Biochemist: The target is a DUF7344 domain-containing protein from Halostagnicola: MKIPHPTTDRVSPSTAEPGLESLTLDTLQSVLSSRRRRAIIRYVLAAGESVTVHQLVRALSESENDPTFETTFLERCQRVHDSLSQTHLPTLEEYGIVEYEPGTGRVSPAAHLLTLEPYVGRGPIGGDS

The starting minibinder is: SERELYEKAKEIAKKAGAKDYVSKYNDYGLSMFFIADGDLYYVALNKDGTIAYAYSDDKEVVQ

Predicted complex (target, then binder):
Amino acid sequence: MKIPHPTTDRVSPSTAEPGLESLTLDTLQSVLSSRRRRAIIRYVLAAGESVTVHQLVRALSESENDPTFETTFLERCQRVHDSLSQTHLPTLEEYGIVEYEPGTGRVSPAAHLLTLEPYVGRGPIGGDS
Amino acid sequence: SERELYEKAKEIAKKAGAKDYVSKYNDYGLSMFFIADGDLYYVALNKDGTIAYAYSDDKEVVQ
């Protein structure tokens, strides 16, 4: 399987934006290591505006549907919600990629979101996490 | 209490006519999902049992 990735293109050496060049290669690799985090990034990029955790959970739960699994759709929604709220959204917020408002369930684009577009592309939603 | 939130979630699903639901206690209160009339609903409860927010599809829902 061929994976386009930046190992031959170091993040640090070139035309980084002033004031927004703080993401390290290690951070990029960590953030992008999760299929769910990549899917969240693609979803928010495509929306171009604030979305809800409900929208993200539905999209991820539908894309991860595998008829060989015995988990019901509602159970998958709850598991996806748990991972987003406890792990993925806080991680993306920590690195300035999204803003997560737990009190309203809103997720909004933040400063580093657009810098990640080349790494997540417009490929099919899904894959292993 | 956690037990009271789970009981509230059951009542919400029953009142909405849902045949099944899932719910989970968390740091903010309780989250729940159910399907009613073919639509996926999400409800977030505060720790005091009040509804913080709810969505059906892309619309905020008031219960």

Where do they meet?

Structural biologist: The binder's strands lie against target helices bearing H54 to R58 and F73 to D82, and reach the target's P102 to G105 stretch. All structures and binding effects here are predictions, not experimental findings.

Biochemist: The first candidate is Y28W+F34M+Y53R. Binder Y28 touches target P102, F34 grazes L74, and Y53 covers G103 to G105, hydrogen-bonding to G105's backbone.

Structural biologist: Predicted affinity decreases, so the start remains the incumbent. W28 loses P102, M34 still grazes L74, and R53 touches T104 and bonds to P102's backbone. Lost ring contacts may matter, but the replacements can't be separated.

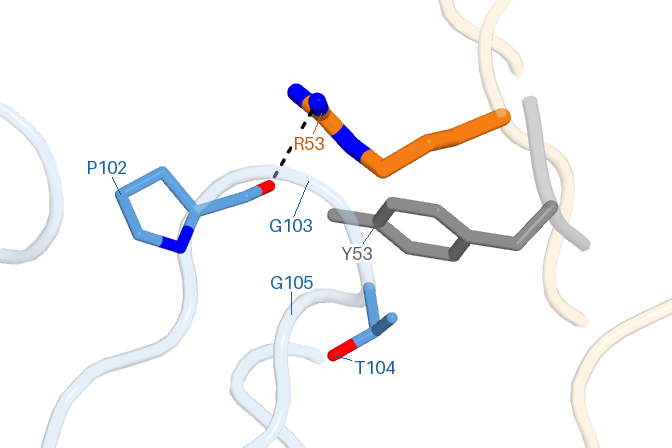
Y53R near target P102 to G105, with the old side chain gray, the new one orange and target residues blue. These views use one predicted model apiece and draw its polar contacts as dashes; the text follows the consensus of the predictions, so the two can differ.

Biochemist: What about F33W? That strand residue rests against target V57, C77, Q78 and H81.

Structural biologist: Predicted affinity increases, and this becomes the incumbent. Tryptophan keeps those partners and reaches H54, whose side-chain contact with binder L40 goes. The larger ring probably spans the two helices better.

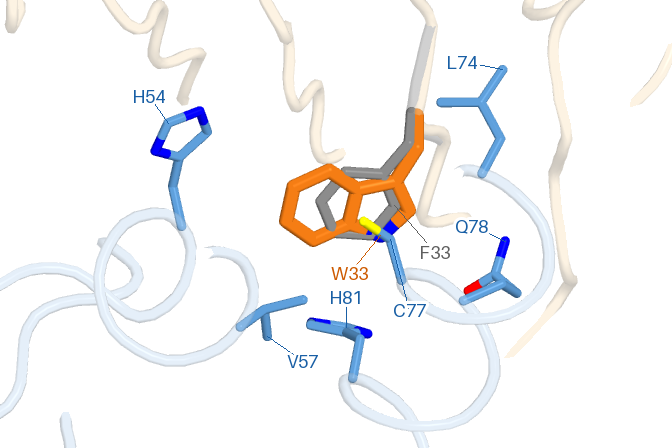
F33W among target H54, V57, C77, Q78 and H81.

Biochemist: And S31T, where the binder's serine hydrogen-bonds to target Q78?

Structural biologist: Predicted affinity is lower. Threonine only brushes Q78 and H81; its branching may spoil the bonding geometry.

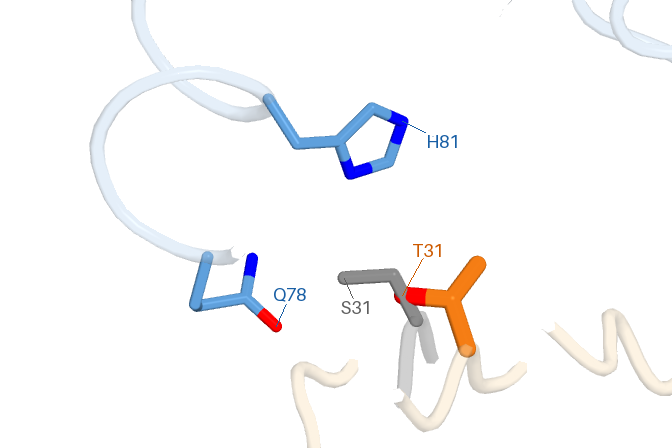
S31T beside target Q78 and H81.

Biochemist: Y53H changes the ring lying over target G103 to G105.

Structural biologist: Predicted affinity is essentially unchanged, so Y53 stays. Histidine touches T104 and G105 and bonds to G103's backbone, suggesting a smaller ring suffices.

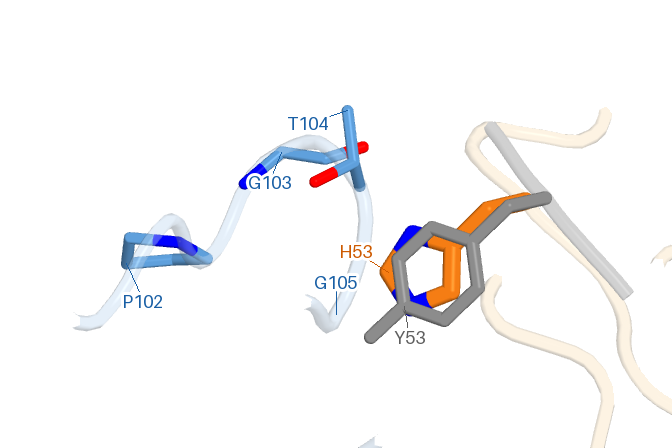
Y53H against target P102 to G105.

Biochemist: Take W33Y+F34Q+L40N. W33 spans the target helices and F34 grazes L74. L40 contacts R58, F73 and C77, with a backbone hydrogen bond to H54.

Structural biologist: Predicted affinity falls sharply, and no reliable binding arrangement emerges. Making this hydrophobic region more polar may be responsible, though no replacement is isolated.

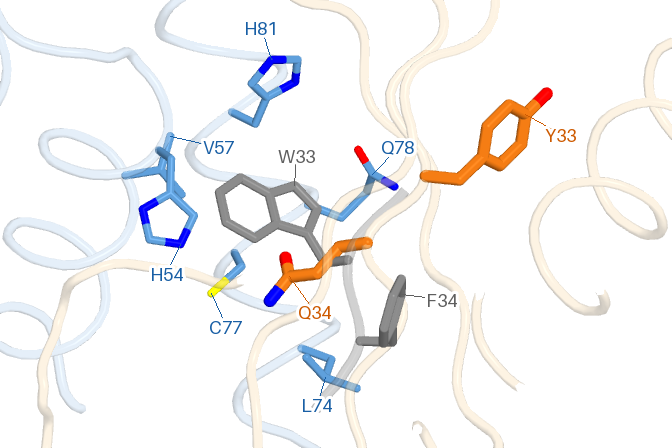
W33Y+F34Q, laid onto the earlier design's pose, near target H54, L74 and Q78.

Biochemist: D57S removes a binder loop's salt bridge to target R58.

Structural biologist: Predicted affinity holds about level, and D57 stays. Serine's backbone bonds to H54, while binder Y42 loses its bond to H81. The salt bridge appears dispensable.

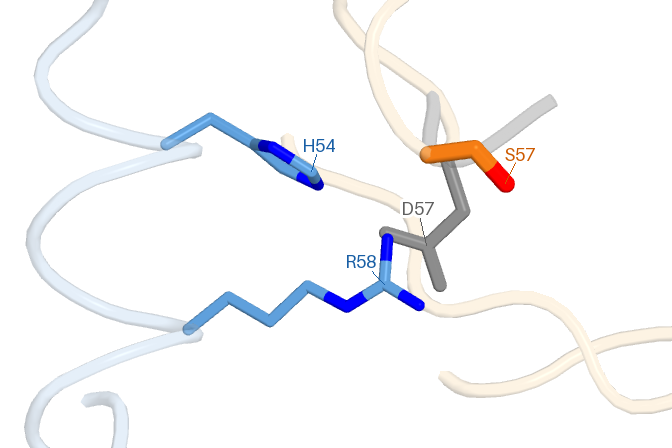
D57S near target H54 and R58.

Biochemist: How does W33F+E60L fare? W33 reaches target H54 and its neighbours, while E60 has no lasting partner.

Structural biologist: It has lower predicted affinity. F33 gives up H54, which L40 regains, and L60 finds no partner either. That fits the earlier preference for tryptophan, although E60L may contribute.

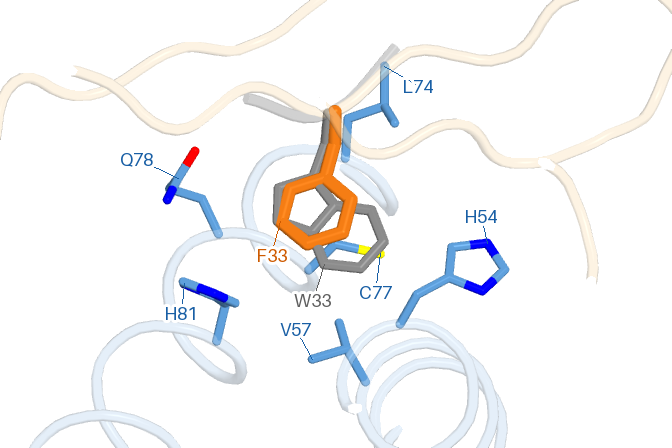
W33F among target H54, V57, C77 and H81.

Biochemist: A52I alters a strand residue that makes no persistent target contact.

Structural biologist: Predicted affinity decreases greatly. Isoleucine gains no partner, and binder S31 and Y42 lose their bonds to Q78 and H81. Its bulk might distort the binder, but the contacts alone don't explain so large a drop.

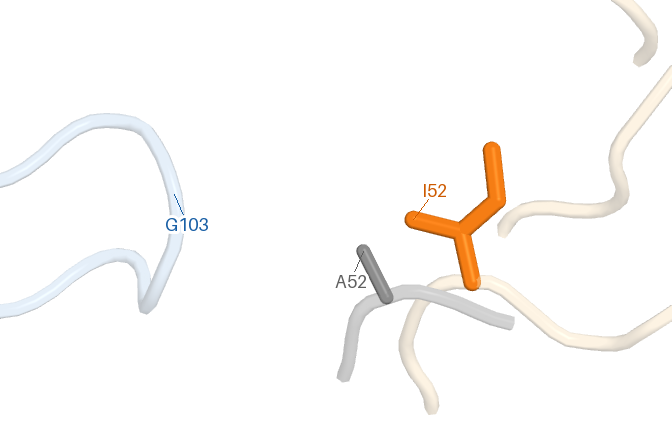
A52I with target G103.

Biochemist: What if W33H shrinks the ring between the target helices?

Structural biologist: There is little change in predicted affinity, and W33 stays. Histidine loses H54 and V57 but keeps C77, Q78 and H81, adding a hydrogen bond to Q78. Polar bonding may compensate for size.

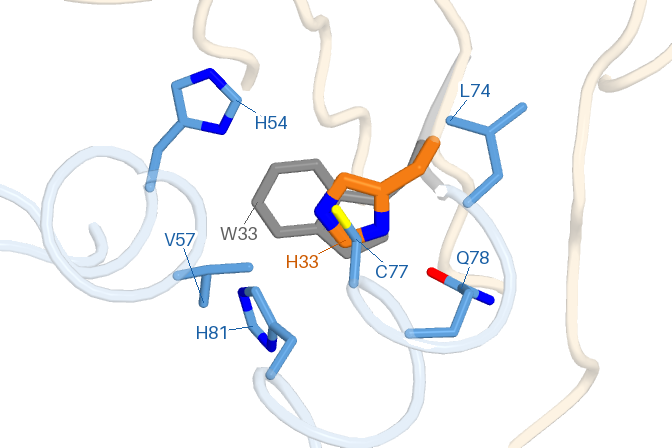
W33H among target H54, V57, Q78 and H81.

Biochemist: F34W enlarges the residue that skims target L74.

Structural biologist: Predicted affinity goes down. Tryptophan still only skims L74. Binder I35 gains F73, but S31 and Y42 lose hydrogen bonds, so the bulk may disturb neighbouring positions.

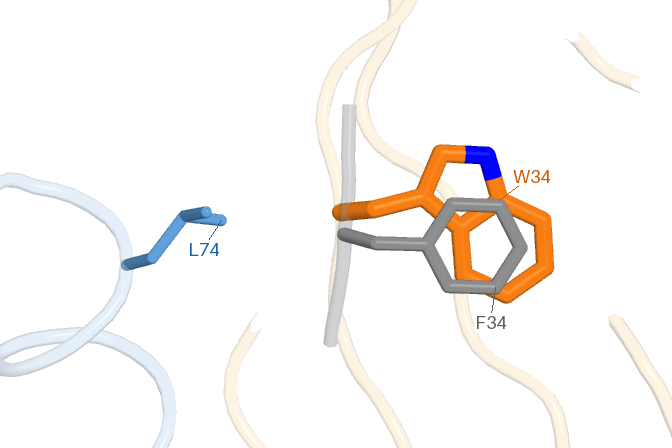
F34W near target L74.

Biochemist: Consider D27K+Y42Q. Loop residue D27 stays clear of the target; Y42 touches H54 and H81, hydrogen-bonding to the latter.

Structural biologist: Predicted affinity is higher, and both enter the incumbent. K27 has no stable partner, Q42 keeps only H54, and S31's bond to Q78 goes. These contacts don't explain the gain, and neither replacement can be credited alone.

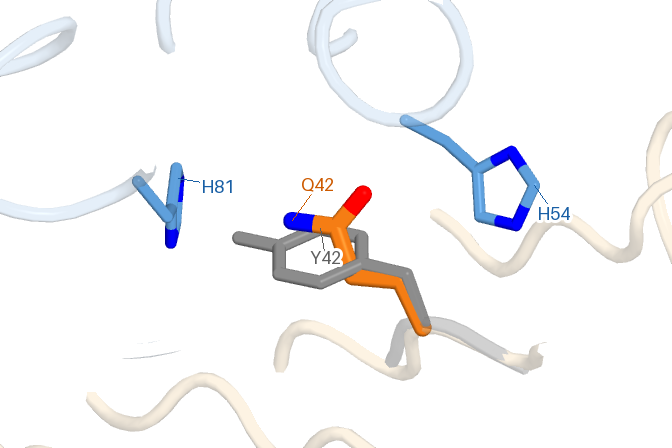
Y42Q beside target H54 and H81.

Biochemist: L40Y+D57S changes the leucine against target R58, F73 and C77, and the aspartate paired with R58.

Structural biologist: Predicted affinity is much lower, with the binder's placement uncertain. D57S was tolerated earlier, so suspicion falls on tyrosine, which may not fit leucine's space.

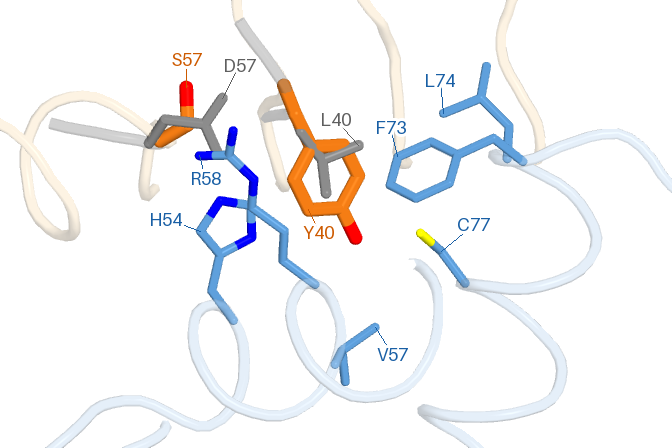
L40Y+D57S near target H54, R58, F73 and C77.

Biochemist: And K24Y+L40Q? Binder K24 touches Q78 and forms a salt bridge with D82; L40 still lies against R58, F73 and C77.

Structural biologist: Again predicted affinity drops steeply, without a dependable model of the complex. Losing the charge pair, the hydrophobic leucine or both could account for it.

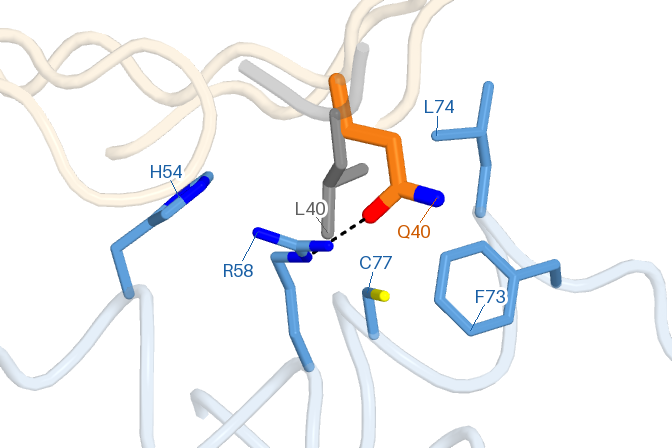
L40Q near target H54, R58, F73 and C77.

Biochemist: K24R+Y55S replaces that same lysine, plus a tyrosine that touches target T52 and H54 and bonds to T104's backbone.

Structural biologist: Predicted affinity decreases. Arginine preserves the D82 bridge, while serine touches and bonds to H54 but loses T52 and T104. Binder V22 also loses E75. Either replacement could be responsible.

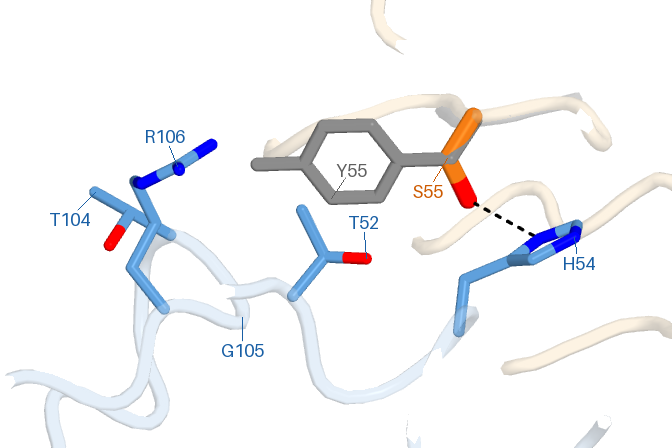
Y55S near target T52, H54 and T104.

Biochemist: What does L40T do alone, at the leucine facing target R58, F73 and C77?

Structural biologist: It lowers predicted affinity substantially. Threonine keeps R58 and the backbone bond to H54 but loses F73 and C77. Leucine's hydrophobic reach and shape probably matter, consistent with the other candidates altered here.

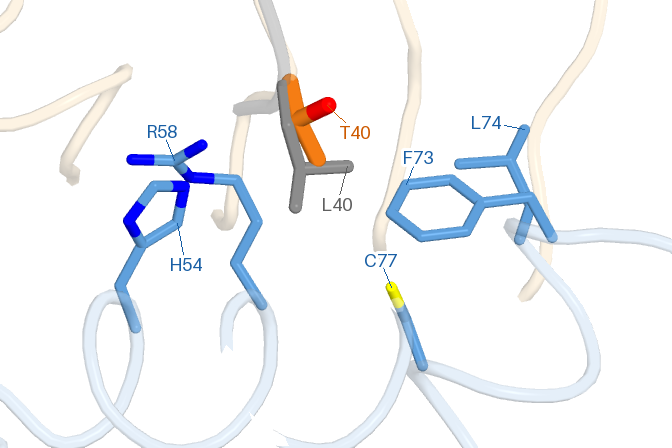
L40T near target H54, R58, F73 and C77.

Biochemist: Y55V returns to the tyrosine contacting target T52, H54 and T104.

Structural biologist: Predicted affinity increases, making this the incumbent. Valine touches only H54, but binder Q42 now bonds to H81 and D57 contacts H54. A compact nonpolar group may let its neighbours settle closer.

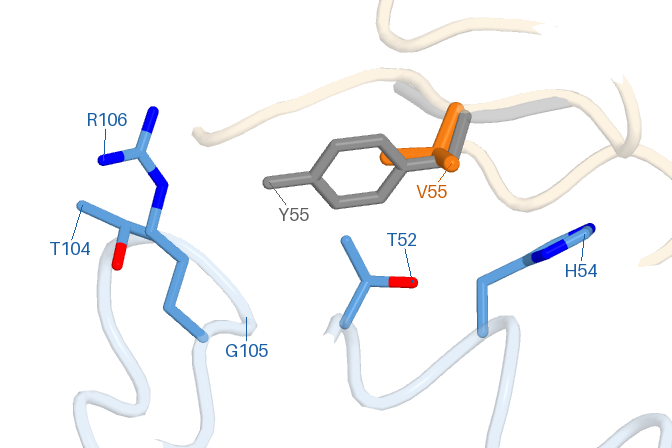
Y55V near target T52, H54 and T104.

Biochemist: Then V55A trims that valine against target H54.

Structural biologist: Predicted affinity stays about the same, and valine is retained. Alanine still touches H54, though D57 no longer does. A small nonpolar side chain seems sufficient.

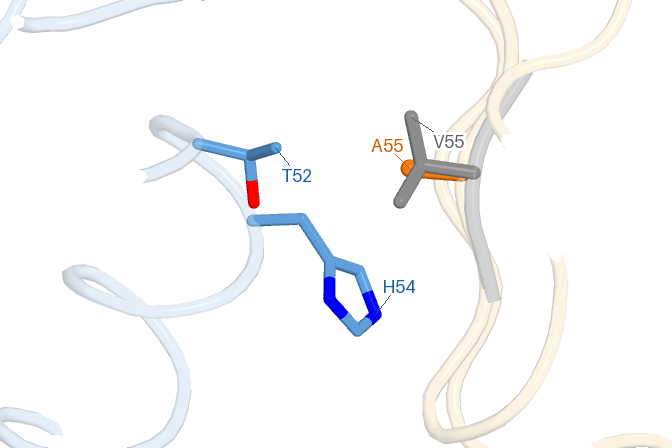
V55A beside target T52 and H54.

Biochemist: In K8R+V22S, helix residue K8 lies away from the target, while strand residue V22 meets L74, E75 and Q78.

Structural biologist: Predicted affinity is far lower. R8 makes no lasting contact, and serine retains only L74. Losing valine's nonpolar surface is the likelier cause, though it isn't isolated.

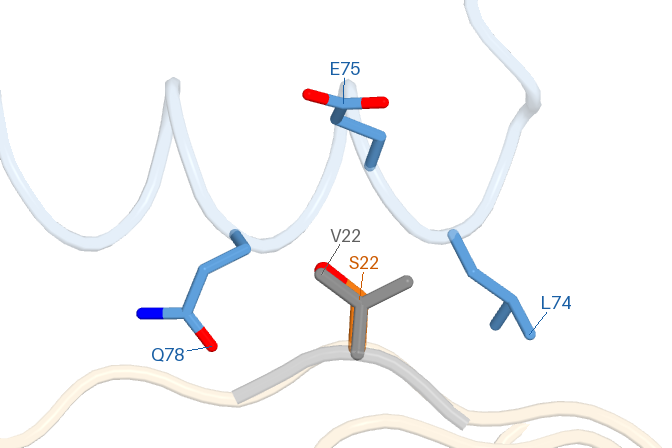
V22S near target L74, E75 and Q78.

Biochemist: What about S31N+Y41W+E60I? S31 now just brushes target H81, Y41 grazes H54, and E60 has no regular partner.

Structural biologist: Predicted affinity rises, and all three are kept. N31 lies against H81 and hydrogen-bonds to it and Q78. W41 still grazes H54, and I60 lightly touches T52 and R106. Asparagine's bonds offer a plausible explanation, but the credit can't be divided.

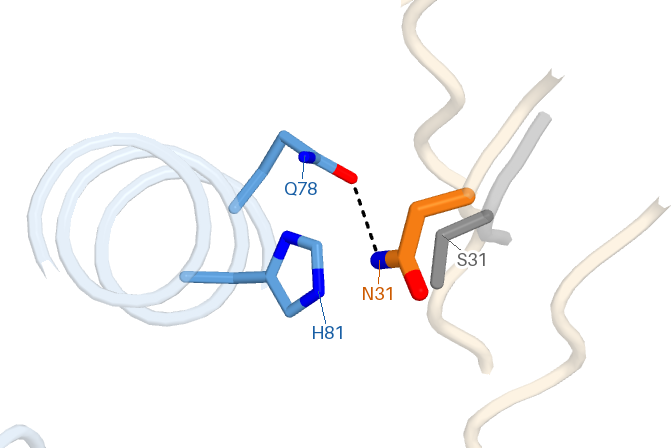
S31N beside target Q78 and H81.

Biochemist: Which design is best overall?

Structural biologist: That one, carrying D27K+S31N+F33W+Y41W+Y42Q+Y55V+E60I. Its interface is confidently modelled, and its predicted affinity is far higher than the start's: SERELYEKAKEIAKKAGAKDYVSKYNKYGLNMWFIADGDLWQVALNKDGTIAYAVSDDKIVVQ

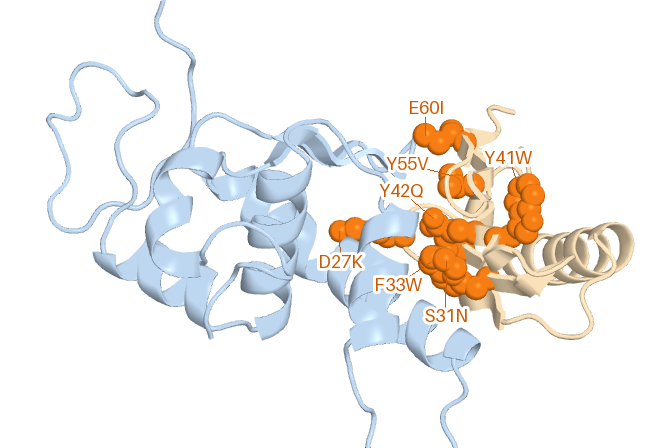
The final complex, with the target pale blue, the binder pale orange and side chains differing from the start as orange spheres.

Biochemist: So what does this target want from a binder?

Structural biologist: The predictions favor a hydrophobic core: leucine at binder position 40 against target R58 and F73, tryptophan at 33 between H54 and H81, with histidine comparable, and probably valine at 22 against L74 and E75. Position 55 suits a small nonpolar group beside H54, and 53 accepts tyrosine or histidine over G103 to G105.

Around that core, the best design has N31 bonding to target Q78 and H81, Q42 against H54, and K24 paired with D82, although their separate contributions are uncertain. The bridge from binder D57 to R58 looks optional. The predictions argue against polar or aromatic replacements at 40, threonine at 31, and added bulk at 34 or 52, even though those last positions have little or no target contact.